# Design review: a minibinder for a Streptomycetaceae phage head completion protein

The target was a phage head completion protein from Streptomycetaceae, possibly a single domain of it.

Target sequence: MPRHFTDFVEVYRAEIVADAYTKKRDWDDAVKVWAGSASVQPASTTEADSQERETTDIHITVFLPPTANVDSTDRLVVDGITYEVRSEPRIWRQGSLAHIYLRARRVRR

Starting binder sequence: PSKEEAQYIAMIMIGFAFEKYPDITNEQMDDIFNHIMDYYDEHGLENESEEELKELFLKLIAEYMEENQ

The predicted pose of the binder on its target:
């Protein structure tokens, strides 16, 4: 585990559930598919448009070990705050520094 | 920062390059990383602050991308 990974991240995955009117992911019964040490950085993007975005669109950049189990439909929990993955997770392999990179946005209540 | 710490800083700064250069390839990231670490070794940057390394590495990334577009 890289010694600079000092944050703790949980990854949750939900199945799609259909009823008579909708298909959506069932986050009430989501499963934790991974947890471990990671690096969580404030994201640098985001002033793309409205003042609403500036006040409510909190993004993070997350660096995970290459063995982490994450995909683009997952949610992350960091310090009790839930984020949704917003980018395709991308692995970069540089010797012992290999990691998965992704961006995530805070989920509104 | 030690060489190990500088490698971690370089990795982070290159990761942020996705925001500015979304089409950057893994080969380009490898080249940039190696260039940054060669620069660190050549200039003996152990006594620079973390913030000074971040600024420098960001500059080196931008120079690489400008020269290799």

All structures and effects on binding described here were computational predictions, and none was measured.

## Ile14 to Ala and Phe18 to Asp

The starting design served as the first reference. In its first helix, Ile14 lay against target Trp92, and Phe18 against target Arg90 and Tyr101. Changing them to Ala and Asp was expected to hurt. The mutant could not be placed reliably on the target, probably because it had lost nonpolar surface at both positions.

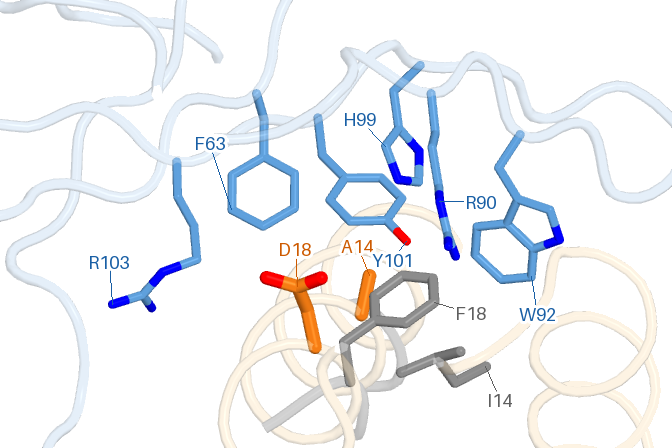
Binder Ile14 to Ala and Phe18 to Asp near target Arg90, Trp92 and Tyr101, with old side chains gray, new ones orange and target residues blue. Only one of the repeated predictions is pictured each time, with dashes for its possible hydrogen bonds; the description keeps to bonds found in a majority of the models.

## Gln7 to Glu and Asn26 to Asp

Binder Gln7 grazed target Leu97, while Asn26, in the second helix, hydrogen-bonded to target Arg90 and the Ile91 backbone. The predicted effect was neutral. Glu7 gained a hydrogen bond to target His99 and Asp26 a salt bridge to Arg90. The bond to Ile91 disappeared, as did those from binder Tyr8 to target His4 and Ser39, so gains and losses may have cancelled.

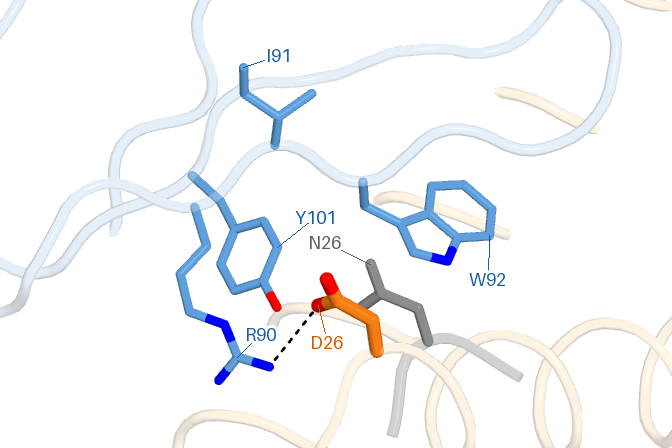
Binder Asn26 to Asp near target Arg90, Ile91 and Trp92.

## Tyr8 to Phe and Glu19 to Arg

In the binder's first helix, Tyr8 touched target His4 and Phe5 and hydrogen-bonded to Ser39 and the His4 backbone; Glu19 touched target Thr45. The substitutions were predicted to be harmless, without benefit, and were not kept. Phe8 still met His4 and Phe5, suggesting that the ring mattered more than the hydroxyl. Arg19 lay against target Arg103 despite their like charges.

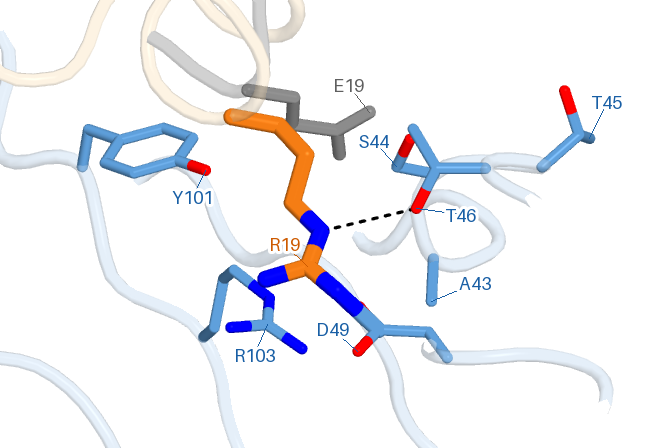
Binder Glu19 to Arg near target Thr45, Tyr101 and Arg103.

## Ile14 to Phe and Phe18 to Tyr

Binder Ile14, beside target Trp92, became aromatic, and Phe18, beside target Arg90 and Tyr101, gained a hydroxyl. This mutant was predicted to bind better and became the reference. Both positions kept their partners, and Tyr18 added a hydrogen bond to target His99. Elsewhere, binder Tyr8 gained one to target Gln41, and binder Glu19 one to Tyr101. Broader packing on Trp92 or the added bonds could explain the gain, but neither substitution was tested alone.

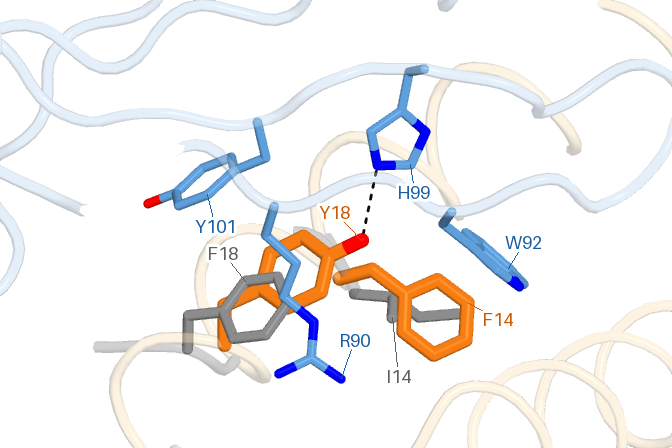
Binder Ile14 to Phe and Phe18 to Tyr among target Arg90, Trp92, His99 and Tyr101.

## Tyr8 to Glu and Tyr18 to Phe

Binder Tyr8 now sat against target Met1, His4 and Phe5 and hydrogen-bonded to Ser39 and Gln41, while Tyr18 met target Arg90, His99 and Tyr101. The predicted effect of replacing both was strongly negative. No dependable binding mode emerged. Since the starting design had accommodated Phe18, the likelier cause was a carboxylate where the ring at position 8 had been.

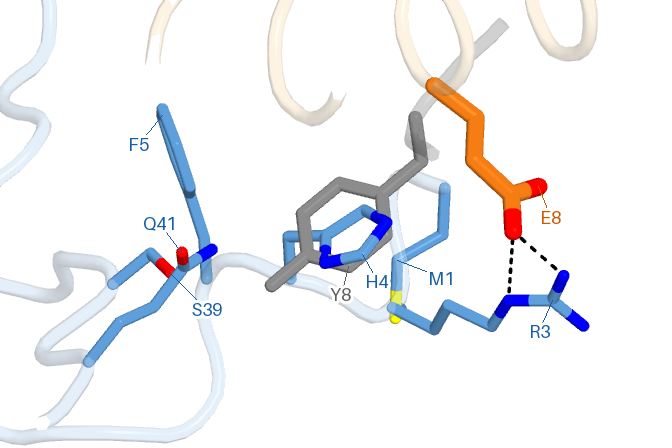
Binder Tyr8 to Glu near target His4, Phe5, Ser39 and Gln41.

## Met29 to Lys

Met29, in the binder's second helix, rested on target Trp92. Lysine there was expected to help, and it was carried into the reference. Lys29 kept the Trp92 contact, presumably through its methylene chain, and binder Glu5 gained contact with target His4. However, the new charge sat near target Arg90, and binder Tyr18 and Glu19 lost their hydrogen bonds, so the contacts did not readily explain the gain.

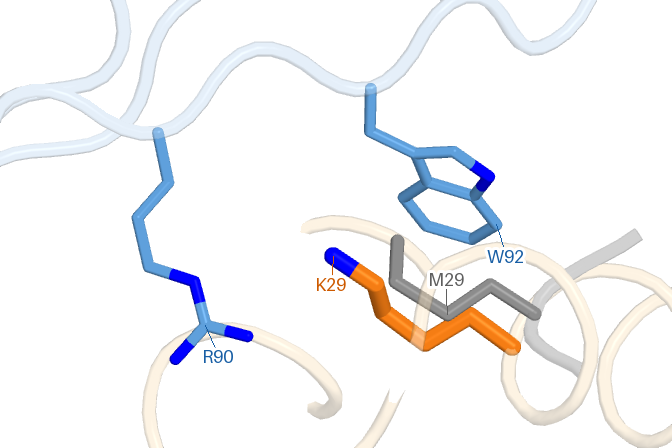
Binder Met29 to Lys beside target Arg90 and Trp92.

## Met11 to Lys and Phe16 to Leu

In the first helix, binder Met11 nestled against target Phe5, Phe63 and His99, and Phe16 lay along target Ala43, Ser44 and Thr45. The mutant was predicted to bind much worse. Its position on the target was uncertain. Burying a charge among aromatic rings was a plausible cause, although Leu16 could have contributed.

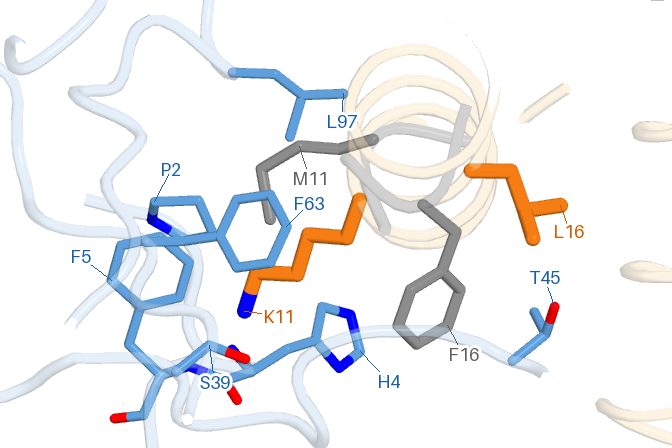
Binder Met11 to Lys and Phe16 to Leu, overlaid on the reference pose near target Phe5, Thr45 and Phe63.

## Glu4 to Asn and Met13 to Arg

Binder Glu4, early in the first helix, formed a salt bridge with target Arg3, while Met13 only brushed target Thr45. Together the substitutions were predicted to be very harmful. No convincing complex formed. Asparagine could not preserve the salt bridge, and Arg13 may have disturbed the binder's own packing; their shares remained unknown.

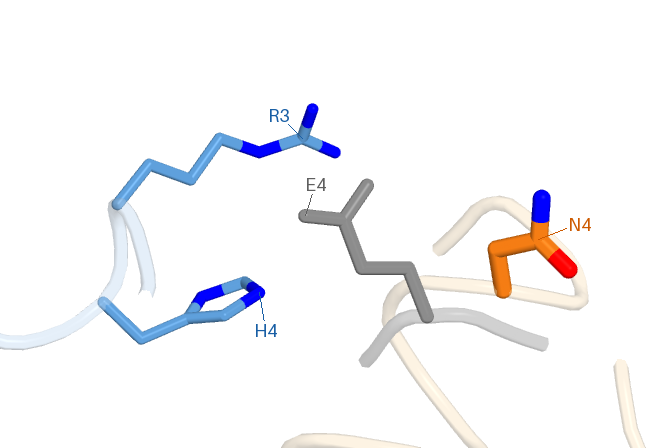
Binder Glu4 to Asn, overlaid on the reference pose beside target Arg3 and His4.

## Ala17 to Ser

Ala17, in the binder's first helix, had no consistent contact with the target. Serine was expected to hurt and was not adopted. It made no lasting contact either, so the interface offered no explanation, though serine's lower helix propensity may have mattered.

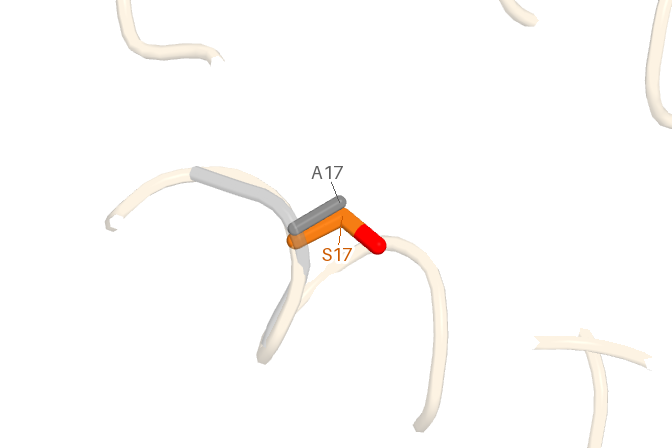
Binder Ala17 to Ser, with no target residue close enough to draw.

## Phe16 to Asn and Asp30 to Tyr

Binder Phe16 covered target Ala43 to Thr45, and Asp30, in the second helix, hydrogen-bonded to target Trp92. This pair had a large negative predicted effect. The mutant found no reliable placement. A bulky tyrosine may have broken the bond to Trp92 and crowded that site, but its effect was not separated from that of Asn16.

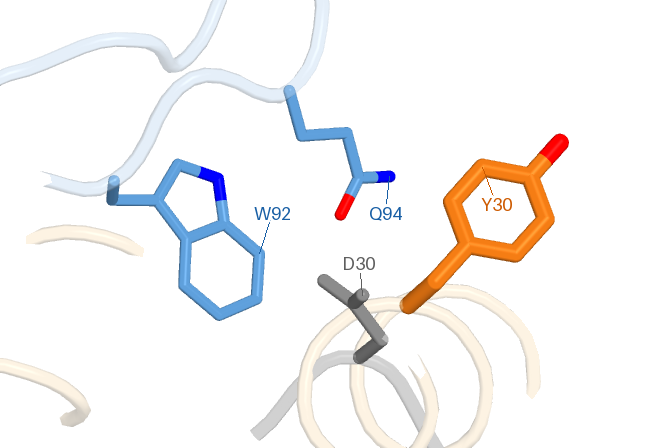
Binder Asp30 to Tyr beside target Trp92 and Gln94.

## Met11 to Arg

Binder Met11, which contacted target Phe5, Phe63 and His99, was this time replaced alone. Arginine was expected to hurt severely. As with the Lys11 mutant, the complex was poorly defined, supporting the inference that this aromatic patch suited a nonpolar side chain and rejected a positive charge.

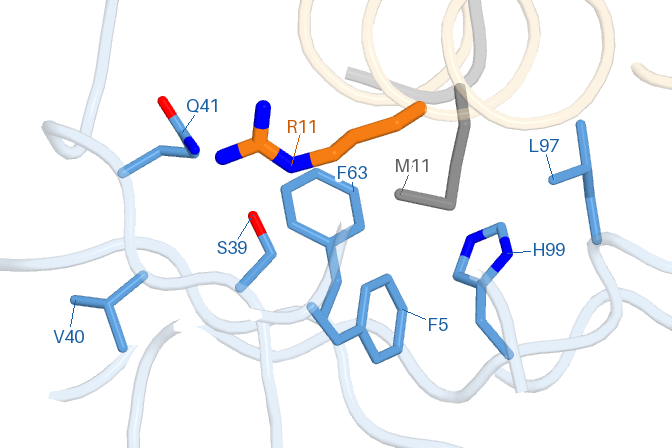
Binder Met11 to Arg, overlaid on the reference pose near target Phe5, Phe63 and His99.

## Tyr18 to Phe and Leu58 to Thr

Binder Tyr18 leaned on target Arg90 and Tyr101, whereas Leu58, in the third helix, had no regular target partner. The resulting mutant was predicted to bind far worse. Phe18 kept both partners and Thr58 gained none, leaving the loss unexplained by contacts. A polar, beta-branched threonine might have weakened the binder's fold, though the missing hydroxyl could also have counted.

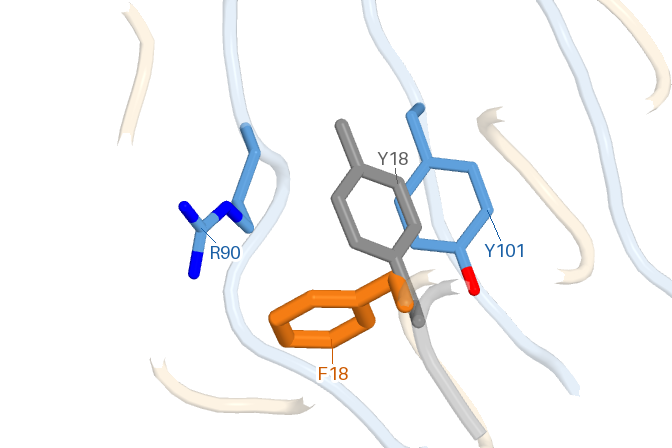
Binder Tyr18 to Phe beside target Arg90 and Tyr101.

## Phe16 to Glu and Ala17 to Ser

Binder Phe16 lay along target Ala43 to Thr45, and its neighbor Ala17 had no stable target contact. The predicted effect was positive, and both substitutions entered the reference. Neither new residue engaged the target steadily. Binder Ile24 lost its backbone hydrogen bond to target Arg90, while binder Lys29 was no longer close to that arginine.

Because Ser17 alone had been predicted to be harmful, Glu16 probably supplied the benefit. Glutamate may have suited an exposed helical position, or a small shift may have eased the repulsion at Arg90.

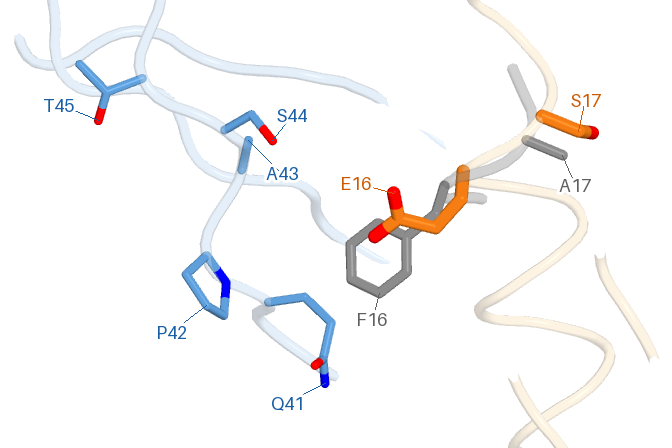
Binder Phe16 to Glu and Ala17 to Ser near target Gln41 through Thr45.

## Glu5 to Phe

Glu5, near the start of the binder's first helix, touched target His4. Phenylalanine in its place was predicted to be harmful. The ring touched the same histidine and added no partner, so the cause was unclear; an acidic residue may have been preferable near target Arg3.

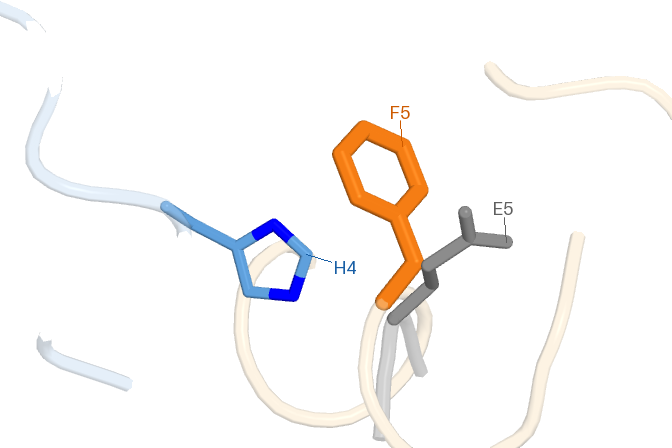
Binder Glu5 to Phe beside target His4.

## Asn26 to Leu

Binder Asn26 hydrogen-bonded to the backbone of target Ile91 and lay against Trp92. The similarly sized leucine was expected to hurt greatly. It still touched Trp92 but could not make the hydrogen bond, and binder Asp30 and Phe33 both lost their Trp92 contacts. The amide therefore seemed to hold the second helix in register with the target strand.

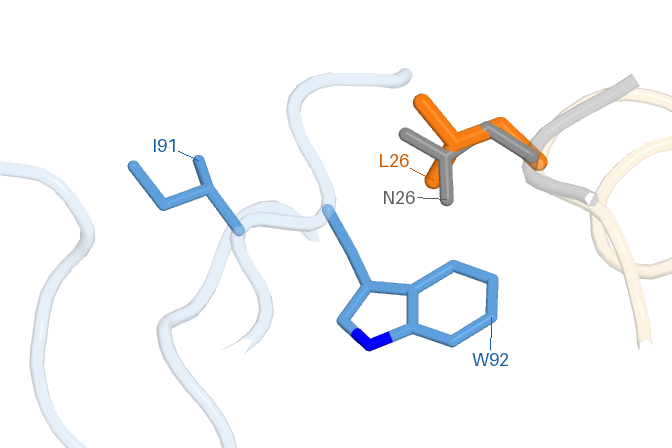
Binder Asn26 to Leu beside target Ile91 and Trp92.

## Tyr18 to Leu and Glu19 to Asp

Binder Tyr18 rested on target Arg90 and Tyr101, while Glu19 by now had no persistent target contact. With Leu and Asp there, the design was predicted to bind much worse. It lacked a trustworthy orientation on the target. Leucine probably could not replace a flat ring against arginine and tyrosine, and aspartate may have weakened the helix.

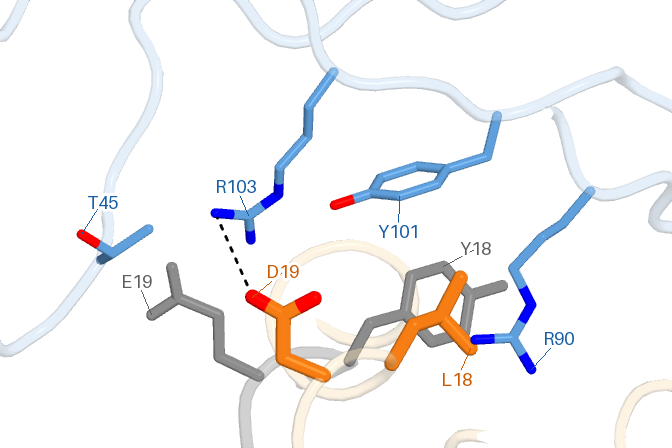
Binder Tyr18 to Leu and Glu19 to Asp near target Thr45, Arg90, Tyr101 and Arg103.

## Tyr8 to Gln and Phe14 to His

Binder Tyr8 occupied the site formed by target Met1, His4, Phe5, Ser39 and Gln41, and Phe14 met target Trp92. The substitutions were predicted to be highly harmful. No clear binding mode remained, perhaps because two separate packing sites had received smaller, more polar residues at once.

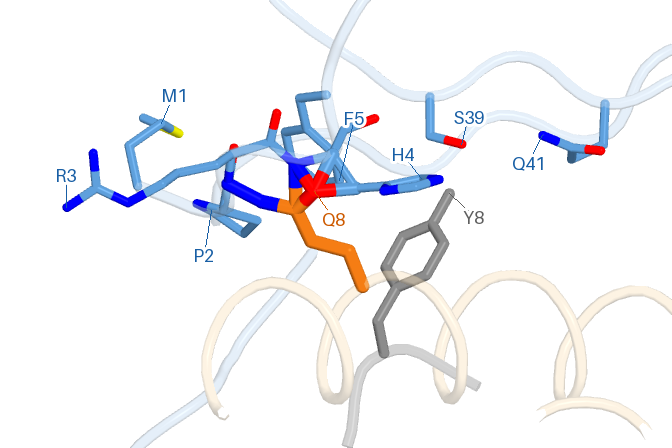
Binder Tyr8 to Gln near target Met1, His4, Phe5, Ser39 and Gln41.

## Glu5 to Lys and Tyr8 to Arg

Binder Glu5 and Tyr8 both touched target His4, with Tyr8 also bonding to target Ser39 and Gln41. Making both basic had a strongly negative predicted effect. The mutant could not be positioned with any certainty. Loss of the ring and repulsion from target Arg3 were both plausible causes.

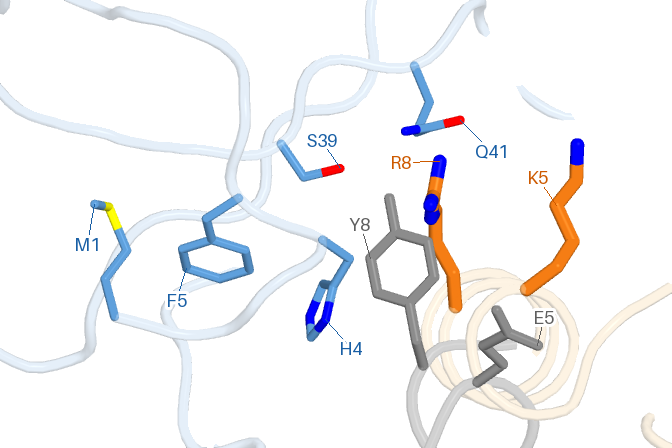
Binder Glu5 to Lys and Tyr8 to Arg near target His4, Phe5, Ser39 and Gln41.

## Tyr8 to Ile and Met11 to Phe

Binder Tyr8 and Met11 shared target Phe5 as a partner, and Met11 also reached target Phe63 and His99. These nonpolar replacements were expected to hurt badly. The complex was again unresolved, suggesting that hydrophobicity alone was insufficient: Ile8 lacked the ring and hydroxyl, and Phe11 may have been too rigid for methionine's space.

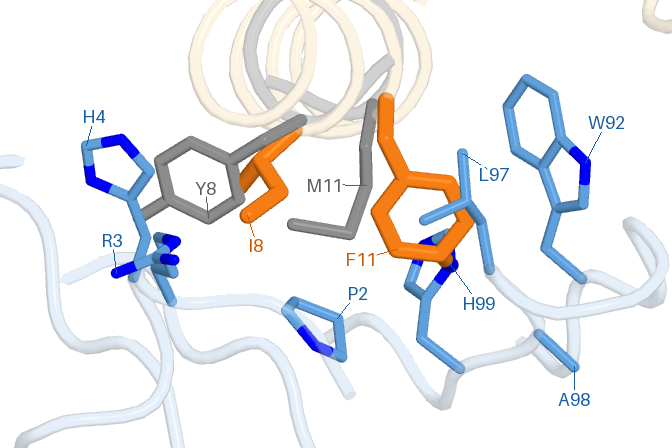
Binder Tyr8 to Ile and Met11 to Phe near target His4, Trp92, Leu97 and His99.

## The design with Phe14, Glu16, Ser17, Tyr18 and Lys29

The best design combined Ile14 to Phe, Phe16 to Glu, Ala17 to Ser, Phe18 to Tyr and Met29 to Lys. It was predicted to bind far better than the starting design, and its interface was modelled with confidence.

Final binder sequence: PSKEEAQYIAMIMFGESYEKYPDITNEQKDDIFNHIMDYYDEHGLENESEEELKELFLKLIAEYMEENQ

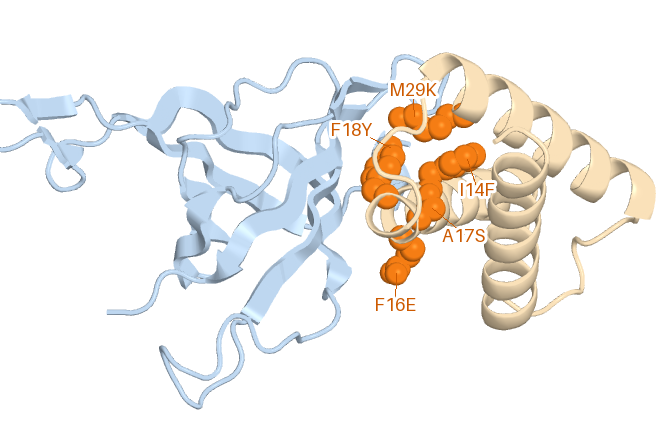
The whole final complex, with the target pale blue, the binder pale orange and side chains that differ from the start as orange spheres.

## What the predictions favored

Along the binder's first helix, the predictions favored an aromatic ring at position 8 against target His4 and Phe5, with tyrosine also bonding to Ser39 and Gln41. They favored flexible, nonpolar Met11 against target Phe5, Phe63 and His99. Binder Phe14 on target Trp92 and Tyr18 on target Arg90 and Tyr101 made the best pair tried at those positions. Acidic residues at binder positions 4 and 5 appeared to suit target Arg3 and His4, while position 16 did not need its ring and accepted glutamate.

The binder's second helix gathered around target Trp92 through Asn26, Lys29, Asp30 and Phe33. The predictions favored a hydrogen-bonding side chain at position 26, where asparagine reached the target Ile91 backbone and aspartate was tolerated in a double mutant. They also preferred lysine to methionine at position 29.

The clearest things to avoid were a positive charge at binder position 11 and leucine at 26, followed by phenylalanine at 5. Ser17 was unfavorable alone, despite its place in the final design. With less certainty, since the evidence came from paired substitutions, the predictions also argued against removing the rings at binder positions 8 and 18, making 14 small or polar, or giving up Glu4, Met13, Asp30 or Leu58.